# Changing a nanobody against an Hpt domain-containing protein

The target is an Hpt domain-containing protein from Flavobacteriaceae.

Target sequence: MVKNDCFSSEIVDLSFLNEHLSFDMEQYSQMISLFLDQSKEKMVELKENVENEDFPAIKATAHFLKSSFTIMGLKSNYLLVEMETESLNGKDIEKINDLFDRVEDNYSKSIDEYKKILAAI

Starting nanobody, numbered sequentially rather than by an antibody scheme: QVQLVESGGGLVQAGGSLRLSCTASGRTDDIIMTAWFRQAPGKERDRVSAILLPLDFTWYHDSVKGRFTISRDNAKNTVYLQMNSLKPEDTAVYYCAAVDNPDLDPYGDYRYWGQGTQVTVSS

Co-folded model of the target and the binder:
Amino acid sequence: MVKNDCFSSEIVDLSFLNEHLSFDMEQYSQMISLFLDQSKEKMVELKENVENEDFPAIKATAHFLKSSFTIMGLKSNYLLVEMETESLNGKDIEKINDLFDRVEDNYSKSIDEYKKILAAI
Amino acid sequence: QVQLVESGGGLVQAGGSLRLSCTASGRTDDIIMTAWFRQAPGKERDRVSAILLPLDFTWYHDSVKGRFTISRDNAKNTVYLQMNSLKPEDTAVYYCAAVDNPDLDPYGDYRYWGQGTQVTVSS
């Protein structure tokens, strides 16, 4: 079994960043900190958009989070793709609420992992 | 499909400045990273700078830190490379390249490339 140079986790995978870019530790810390701040704001926004059944806003906010989750290696980004697609097509709010609950659960666990990474830098 | 077009290359004296542009067209909303590469004659192609979207985090190769600045204008689907304090060793063909993730492909290889723009820095 071959280990790579990145963290191996069911929740967070930094291999994309490590393979494509060579940030120093201060840059990693700044990037993670900005992600945590922006994603917290966007998760609150997404929750409100879902509660208000604001499908255009759900689409836009899910798209932002999908992209930033992909870069940062959060493995729940596929749920955001489903939320984005549903907000455009079926607009099944019960499905969107279920997807949001699952994203929120994974996000909370991912935040704990990123805080550990920041402490280890 | 995404198409990338570079512009802004040219001939400049050492110490001078140039601004390169990389304009994207097609399905651009899934782009998560745009990078500038350069290749001098007889050399391997090297990554010079990159910008991660939507966070706008920037990366620079050590050889250009403090001299080059990458930025974007979303309204124009354009990424810029401002090159200041140019040196003869910056002479190369400059390429922009993009990574997209429409299918959540974790590899995100540079799938799209421009045809390049020549930058020549004379002493």
């Amino acid at each position: 079994m071959v280990k790579n140079d990145c963290f191996s986790s069911e929740i967070v995978d930094l291999s994309f960043l490590n393979e494509h870019l060579s940030f120093d530790m201060e840059q990693y810390s700044q990037m993670i900190s900005l992600f945590l701040d922006q994603s917290k704001e966007k998760m609150v926004e997404l929750k409100e958009n879902v509660e208000n059944e604001d499908f255009p806003a759900i689409k836009a906010t899910a798209h932002f989070l999908k992209s930033s989750f992909t870069i940062m290696g959060l493995k729940s980004n596929y749920l955001l793709v489903e939320m984005e697609t549903e907000s455009l097509n079926g607009k099944d709010i019960e499905k969107i609420n279920d997807l949001f609950d699952r994203v929120e659960d994974n996000y909370s666990k991912s935040i704990d992992e990123y805080k550990k990474i920041l402490a280890a830098i | 499909q995404v198409q990338l077009v570079e512009s802004g290359g040219g001939l400049v004296q050492a110490g001078g400045s140039l601004r390169l542009s990389c304009t994207a067209s097609g399905r651009t909303d899934d782009i998560i990273m745009t990078a500038w590469f350069r290749q001098a004659p007889g050399k391997e192609r090297d990554r010079v700078s990159a910008i991660l979207l939507p966070l706008d985090f920037t990366w620079y190769h050590d050889s250009v830190k403090g001299r080059f600045t990458i930025s974007r204008d979303n309204a124009k689907n354009t990424v810029y490379l401002q090159m200041n304090s140019l040196k003869p060793e910056d002479t190369a063909v400059y390429y922009c390249a993009a990574v997209d993730n429409p299918d959540l492909d974790p590899y995100g290889d540079y799938r799209y490339w421009g045809q390049g723009t020549q930058v020549t820095v004379s002493s």

All structures and binding effects here are inferred by computation, not observed in experiments.

## Leu52→Arg

The binder's Leu52, in CDR2, rests against target Leu17, Leu21, Phe23 and Ile71. Would you keep an arginine mutant or drop it?

Drop it; predicted binding falls far below that of the parent sequence, the best design so far. The mutant cannot be placed reliably on the target, probably because these hydrophobic side chains offer a charge no partner.

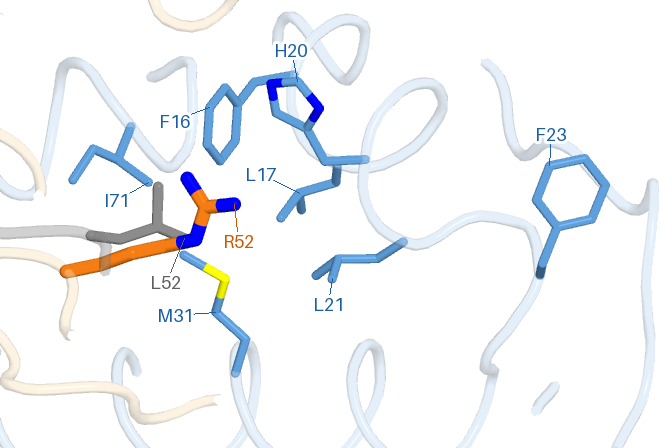
Leu52→Arg near target Leu17, Leu21, Phe23 and Ile71, with the old side chain gray, the new one orange and target residues blue. These views use one predicted model apiece and draw its polar contacts as dashes; the description keeps to bonds found in a majority of the models.

## Leu104→Asn

The binder's Leu104, in CDR3, has no consistent target contact. If the budget covers only predicted improvements, does asparagine qualify?

It doesn't; predicted binding is about flat, so the parent stays. Asn104 finds no partner either, which may explain the indifference, although binder Trp59 loses a hydrogen bond to the backbone of target Ser22.

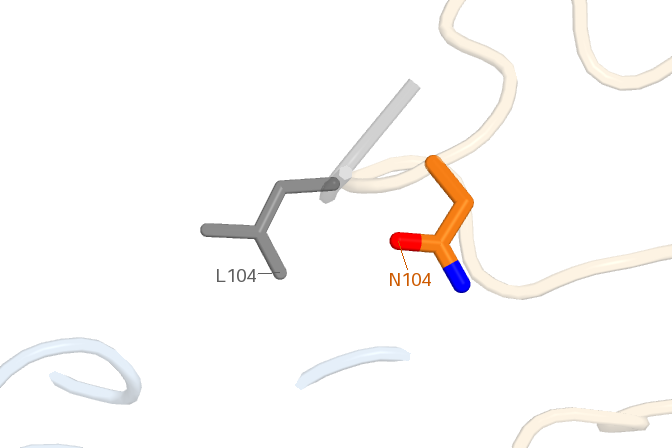
Leu104→Asn, with the old binder overlaid on the new pose and no target residue near enough to draw.

## Gly108→Leu

The binder's Gly108, in CDR3, only grazes target Phe16 and His20. Is a leucine mutant predicted to bind more tightly or more loosely?

More tightly in the model, and it becomes the parent sequence. Leu108 lies against Phe16, and its backbone hydrogen-bonds to His20. The added side chain probably covers hydrophobic surface that glycine leaves bare. In this new parent, binder Leu104 also reaches the target.

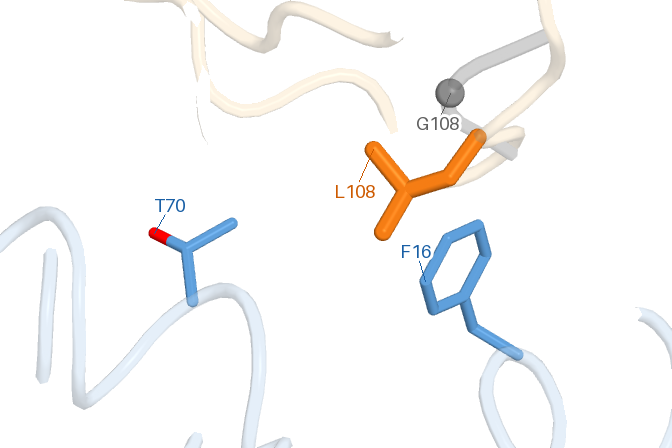
Gly108→Leu beside target Phe16 and Thr70.

## Leu52→Lys + Val99→Ile + Leu108→Gln

Binder Leu52 touches target Leu21, Phe23 and Ile71. In CDR3, Val99 and Leu108 both meet target Phe16, and Leu108 keeps its bond to His20. Are these changes likely to hurt the interaction?

Yes, predicted binding is far weaker, and the parent stays. No dependable binding arrangement emerges. Lysine plausibly repeats arginine's problem at position 52, though the other changes may contribute.

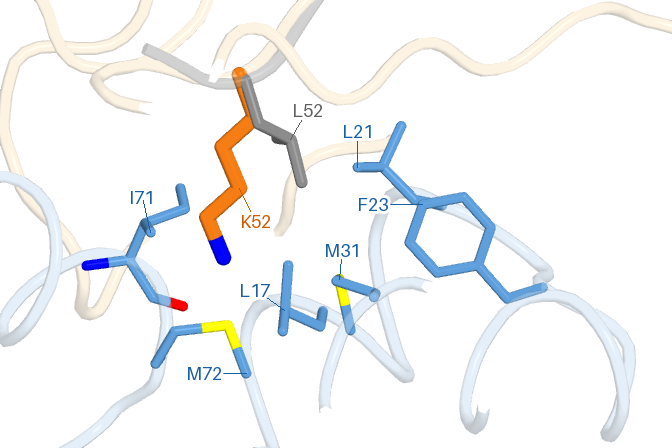
Leu52→Lys overlaid on the parent's pose, near target Leu21, Phe23, Met31 and Ile71.

## Asp30→Gln + Leu104→Thr + Leu108→Tyr

Binder Asp30, in CDR1, forms a salt bridge with target Lys66. Leu104 now touches target Asn77, Tyr78 and Val81, while Leu108 meets Phe16 and His20. Keep this mutant or drop it?

Drop it; predicted binding suffers. Gln30 only brushes target His63 and Lys66, and Thr104 loses its hold. Tyr108 contacts target Phe16 and Thr70 but lacks the His20 bond. Any of these losses could matter.

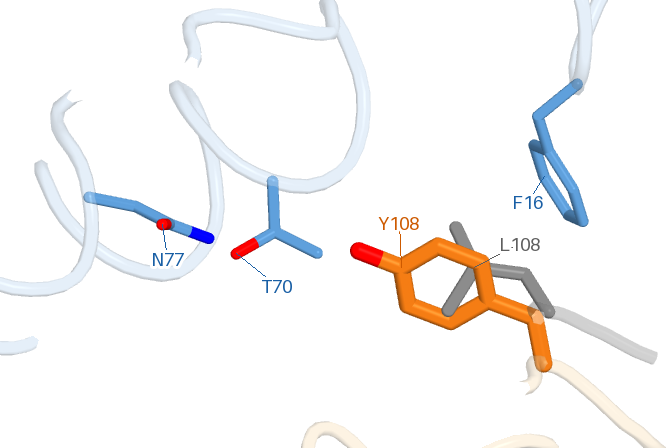
Leu108→Tyr with target Phe16, Thr70 and Asn77.

## Asp30→Tyr + Ile32→Ser + Leu108→Phe

In CDR1, Asp30 pairs with target Lys66, and Ile32 sits against target Ser67 and Ile71. Binder Leu108 meets Phe16 and His20. Does this mutant earn a place in the budget?

It doesn't; predicted binding drops sharply. The binder shifts, Tyr30 has no lasting contact, and Ser32 retains only Ile71. Phe108 touches target Ser15 and Phe16 without the His20 bond, and binder Asp29 loses its backbone bond to target His63. A loosened CDR1 is one plausible cause.

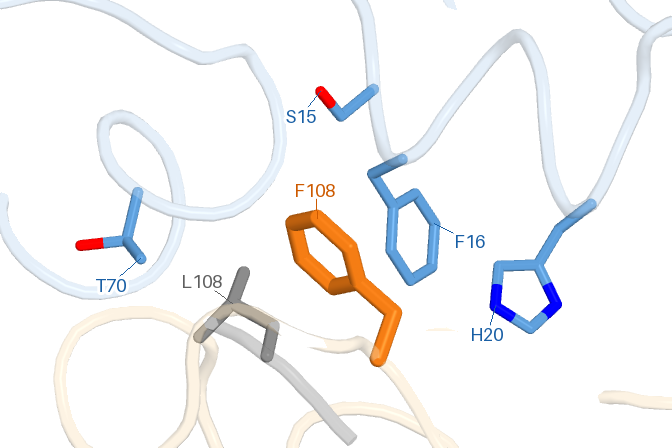
Leu108→Phe with target Ser15, Phe16, His20 and Thr70.

## Leu52→Ile + Leu55→Phe + Tyr110→Asn

Binder Leu52 contacts target Leu21, Phe23 and Ile71. Its CDR2 neighbor Leu55 touches target Phe35 and Met72 and makes a backbone hydrogen bond to Gln38. Tyr110, in CDR3, skims target His20 and Leu21. Would you expect tighter or looser binding?

Neither; predicted binding is about the same, so the parent stays. In a shifted pose, Phe55 spreads across target Leu34, Gln38, Ser39, Phe64 and Ser68. Ile52 meets Phe16 and Ile71 but leaves Leu21 and Phe23, and Asn110 has no stable contact. Gains and losses may cancel.

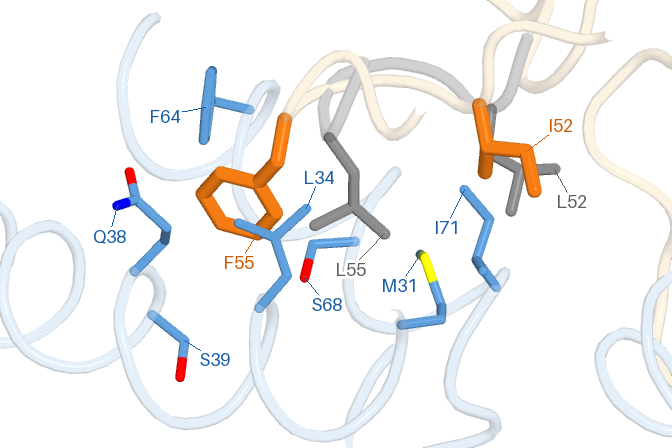
Leu55→Phe and Leu52→Ile among target Met31, Leu34, Gln38, Phe64 and Ile71.

## Met33→Leu + Phe57→Leu + Leu108→Pro

Binder Met33, in CDR1, touches target Leu21. Phe57, in CDR2, spans target Phe23, Gln27, Gln30, Met31 and Leu34, while Leu108 meets Phe16 and His20. Is this combination likely to do harm?

Yes, it lowers predicted binding and is set aside. Leu33 moves to Phe16 and His20, and Pro108 preserves both of leucine's contacts. Leu57 reaches only Met31 and Leu34, making the missing aromatic ring a reasonable but unproven suspect.

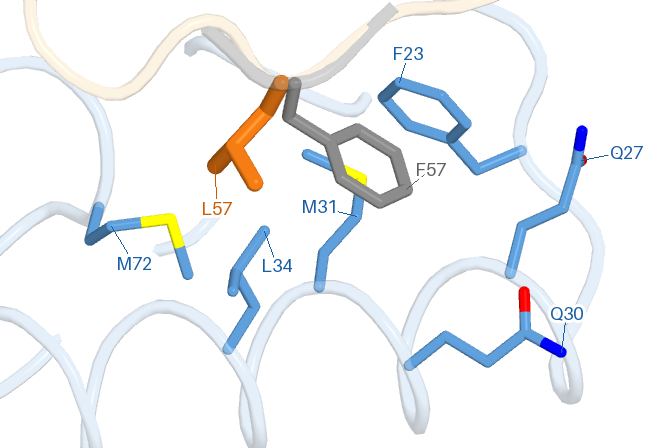
Phe57→Leu with target Phe23, Gln27, Gln30, Met31 and Leu34.

## Tyr107→Ser + Leu108→Pro

Binder Tyr107, in CDR3, has no regular target partner, whereas Leu108 engages target Phe16 and His20. Would you keep this pair or drop it?

Drop it; the model predicts weaker binding. Ser107 also stays clear of the target. Pro108 retains the His20 bond but this time loses Phe16. That loss, or a change in loop shape from either substitution, could be responsible.

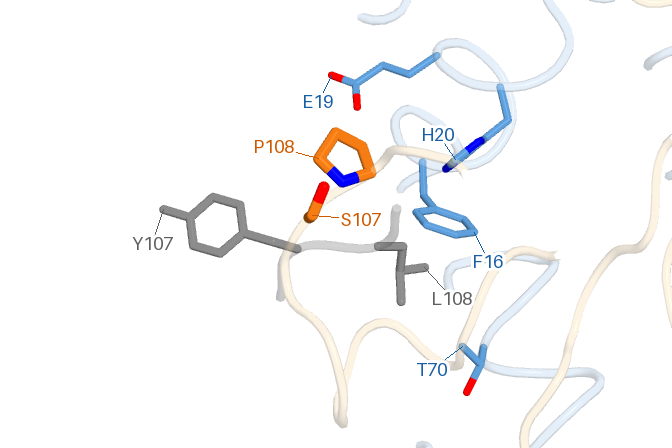
Leu108→Pro and Tyr107→Ser near target Phe16, Glu19, His20 and Thr70.

## Leu53→Gln

The binder's Leu53, in CDR2, makes only glancing contact with target Ser67. With room only for predicted gains, does glutamine qualify?

It doesn't; predicted binding hardly moves, and the parent stays. Gln53 merely brushes target Ser67 and Ile71. This position probably lies too near the edge of the interface for a polar replacement to matter much.

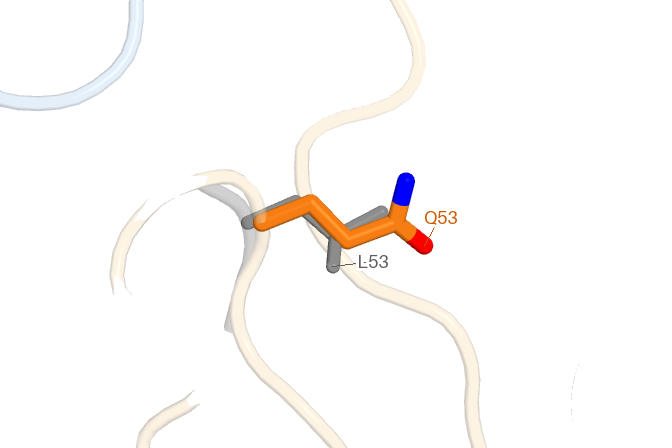
Leu53→Gln, with no target residue near enough to draw.

## Phe57→Val + Leu104→Met

Binder Phe57 covers target Phe23, Gln27, Gln30, Met31 and Leu34, and Leu104 touches target Asn77, Tyr78 and Val81. Is the mutant predicted to bind more tightly or more loosely?

More loosely, according to the model, so the parent stays. Met104 preserves leucine's contacts, but Val57 reaches only Met31. Together with the Leu57 mutant, this suggests that the broad surface here favors a ring, although neither mutant changes position 57 alone.

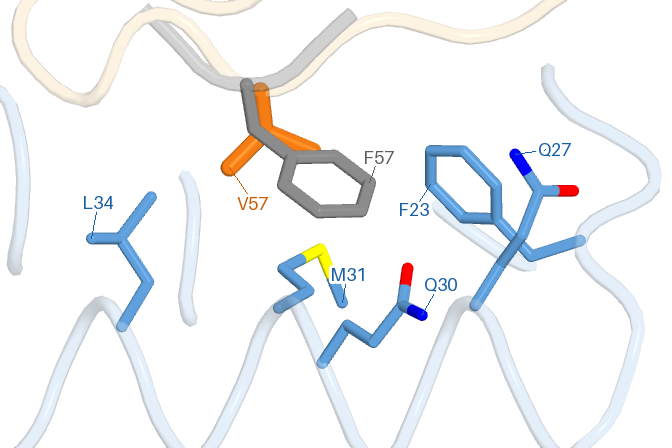
Phe57→Val with target Phe23, Gln27, Gln30, Met31 and Leu34.

## Leu52→Trp + Tyr110→Arg

Binder Leu52 sits against target Leu21, Phe23 and Ile71, while Tyr110 lightly touches target His20 and Leu21. Are these changes likely to hurt?

Yes, predicted binding declines, and the mutant is dropped. Trp52 reaches target Phe16, His20, Leu21, Met31 and Ile71, while Arg110 finds no steady partner. Binder Met33 and framework Arg47 both lose Leu21. The bulky ring may crowd out its neighbors, though arginine's share is unknown.

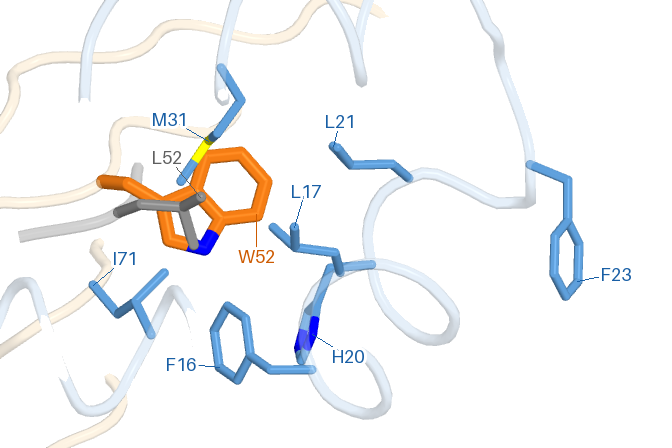
Leu52→Trp among target Phe16, His20, Leu21, Met31 and Ile71.

## Leu55→Phe + Tyr107→Asn

Binder Leu55 touches target Phe35 and Met72, with a backbone bond to Gln38. Tyr107 makes no consistent contact. Keep this mutant or drop it?

Keep it; predicted binding improves, and both changes enter the parent sequence. Phe55 lies across target Leu34, Gln38, Ser39, Phe64 and Ser68, while Asn107 stays off the target. The ring's wider coverage is a plausible reason. However, Phe55 brings no net predicted gain in its earlier combination, and Asn107 could act indirectly.

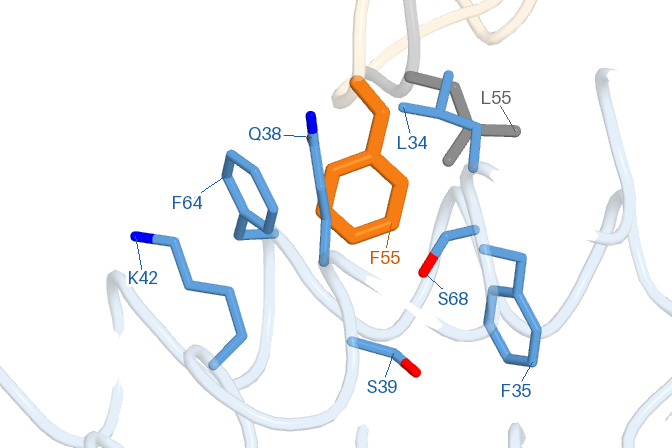
Leu55→Phe with target Leu34, Phe35, Gln38, Ser39, Phe64 and Ser68.

## Asp30→Asn + Thr34→Ile + Phe57→Tyr

Binder Asp30 forms its salt bridge with target Lys66, and binder Thr34, also in CDR1, has no lasting contact. Phe57 touches target Gln27, Gln30, Met31 and Leu34. Does this mutant qualify for the budget?

It qualifies; predicted binding goes up, and all three changes carry forward. Asn30 hydrogen-bonds to Lys66, so a charge is apparently not essential there. Ile34 remains out of contact. Tyr57 rests on target Phe23, Met31 and Leu34 and hydrogen-bonds to Gln30. A ring with a polar tip seems suited to this mixed surface, but no single change can claim the gain.

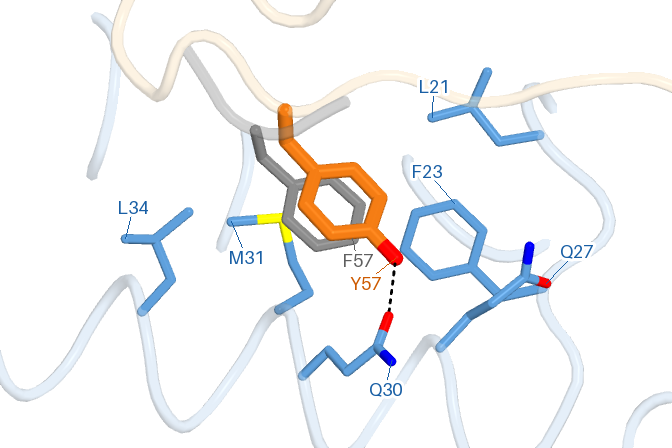
Phe57→Tyr with target Phe23, Gln30, Met31 and Leu34.

## Phe55→Glu + Tyr57→Arg + Leu104→Thr

Binder Phe55 now nestles among target Met31, Leu34, Phe35, Gln38, Ser68, Ile71 and Met72. Tyr57 touches target Phe23, Met31 and Leu34 and bonds to Gln30. Leu104 meets target Lys66, Asn77, Tyr78 and Val81. Would you expect tighter or looser binding?

Far looser in the prediction, so the parent stays. Glu55 retains only Leu34 and a hydrogen bond to Ser68, Arg57 keeps Met31 and Leu34, and Thr104 disengages. Placing charges against largely hydrophobic surface probably costs much more than the new bond returns.

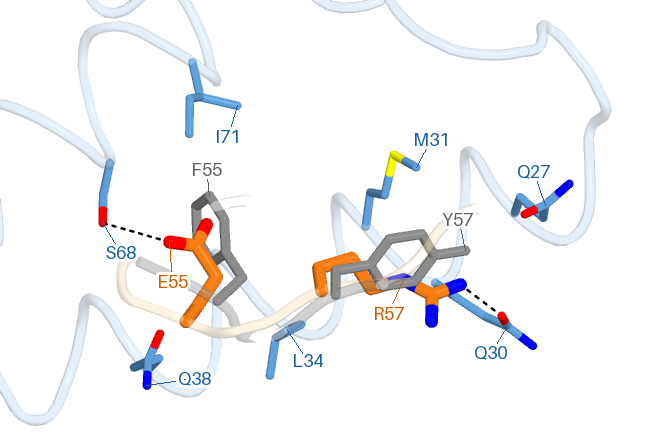
Phe55→Glu and Tyr57→Arg near target Gln30, Met31, Leu34 and Ser68.

## Pro54→Ser

The binder's Pro54, in CDR2, fits against target Phe64, Ser67, Ser68 and Ile71, with a backbone hydrogen bond to Gln38. Is serine likely to hurt the interaction?

Yes, predicted binding weakens, and proline stays. Ser54 retains only Phe64. Proline's ring probably both fills this space and holds the loop in shape.

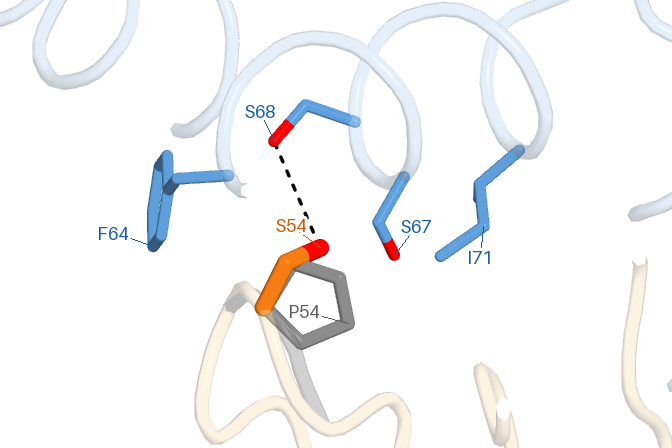
Pro54→Ser with target Phe64, Ser67, Ser68 and Ile71.

## The resulting design

The best design carries Asp30→Asn + Thr34→Ile + Leu55→Phe + Phe57→Tyr + Tyr107→Asn + Gly108→Leu. It is predicted to bind far better than the starting nanobody, with a confidently modelled interface.

Final sequence: QVQLVESGGGLVQAGGSLRLSCTASGRTDNIIMIAWFRQAPGKERDRVSAILLPFDYTWYHDSVKGRFTISRDNAKNTVYLQMNSLKPEDTAVYYCAAVDNPDLDPNLDYRYWGQGTQVTVSS

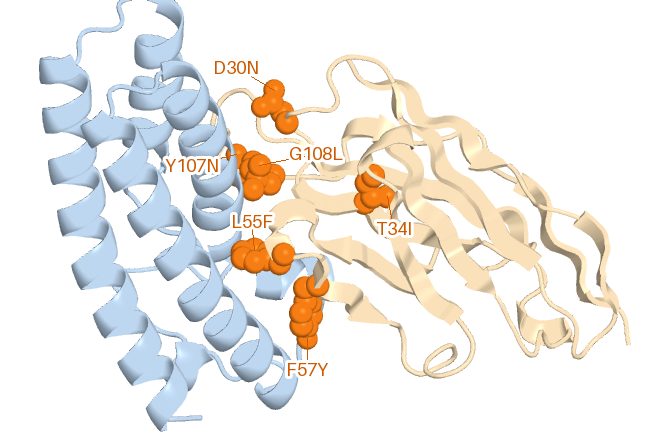
The whole final complex, with the target pale blue, the binder pale orange and side chains that differ from the start as orange spheres.

## What this target wants from a binder

The predictions favor a hydrophobic CDR2 against the target's helices: leucine at binder position 52 for target Leu21 and Ile71, proline at 54 for Phe64 through Ile71, and rings at 55 and 57 around Met31 and Leu34. In CDR3, they favor leucine at 108, covering target Phe16 and bonding through its backbone to His20, and a nonpolar side chain at 104 for Tyr78 and Val81. Only the preferences at 52, 54 and 108 have support from single changes.

Around these, binder Ile32, Met33, Trp59 and Val99 add hydrophobic contacts. Polar links join binder Asp29 to target His63, Asn30 to Lys66, Arg47 to His20 and Asn101 to Thr70.

The predictions disfavor a positive charge at 52 and serine at 54. Combined changes also argue against tryptophan at 52, charges at 55 and 57, and smaller side chains at 57.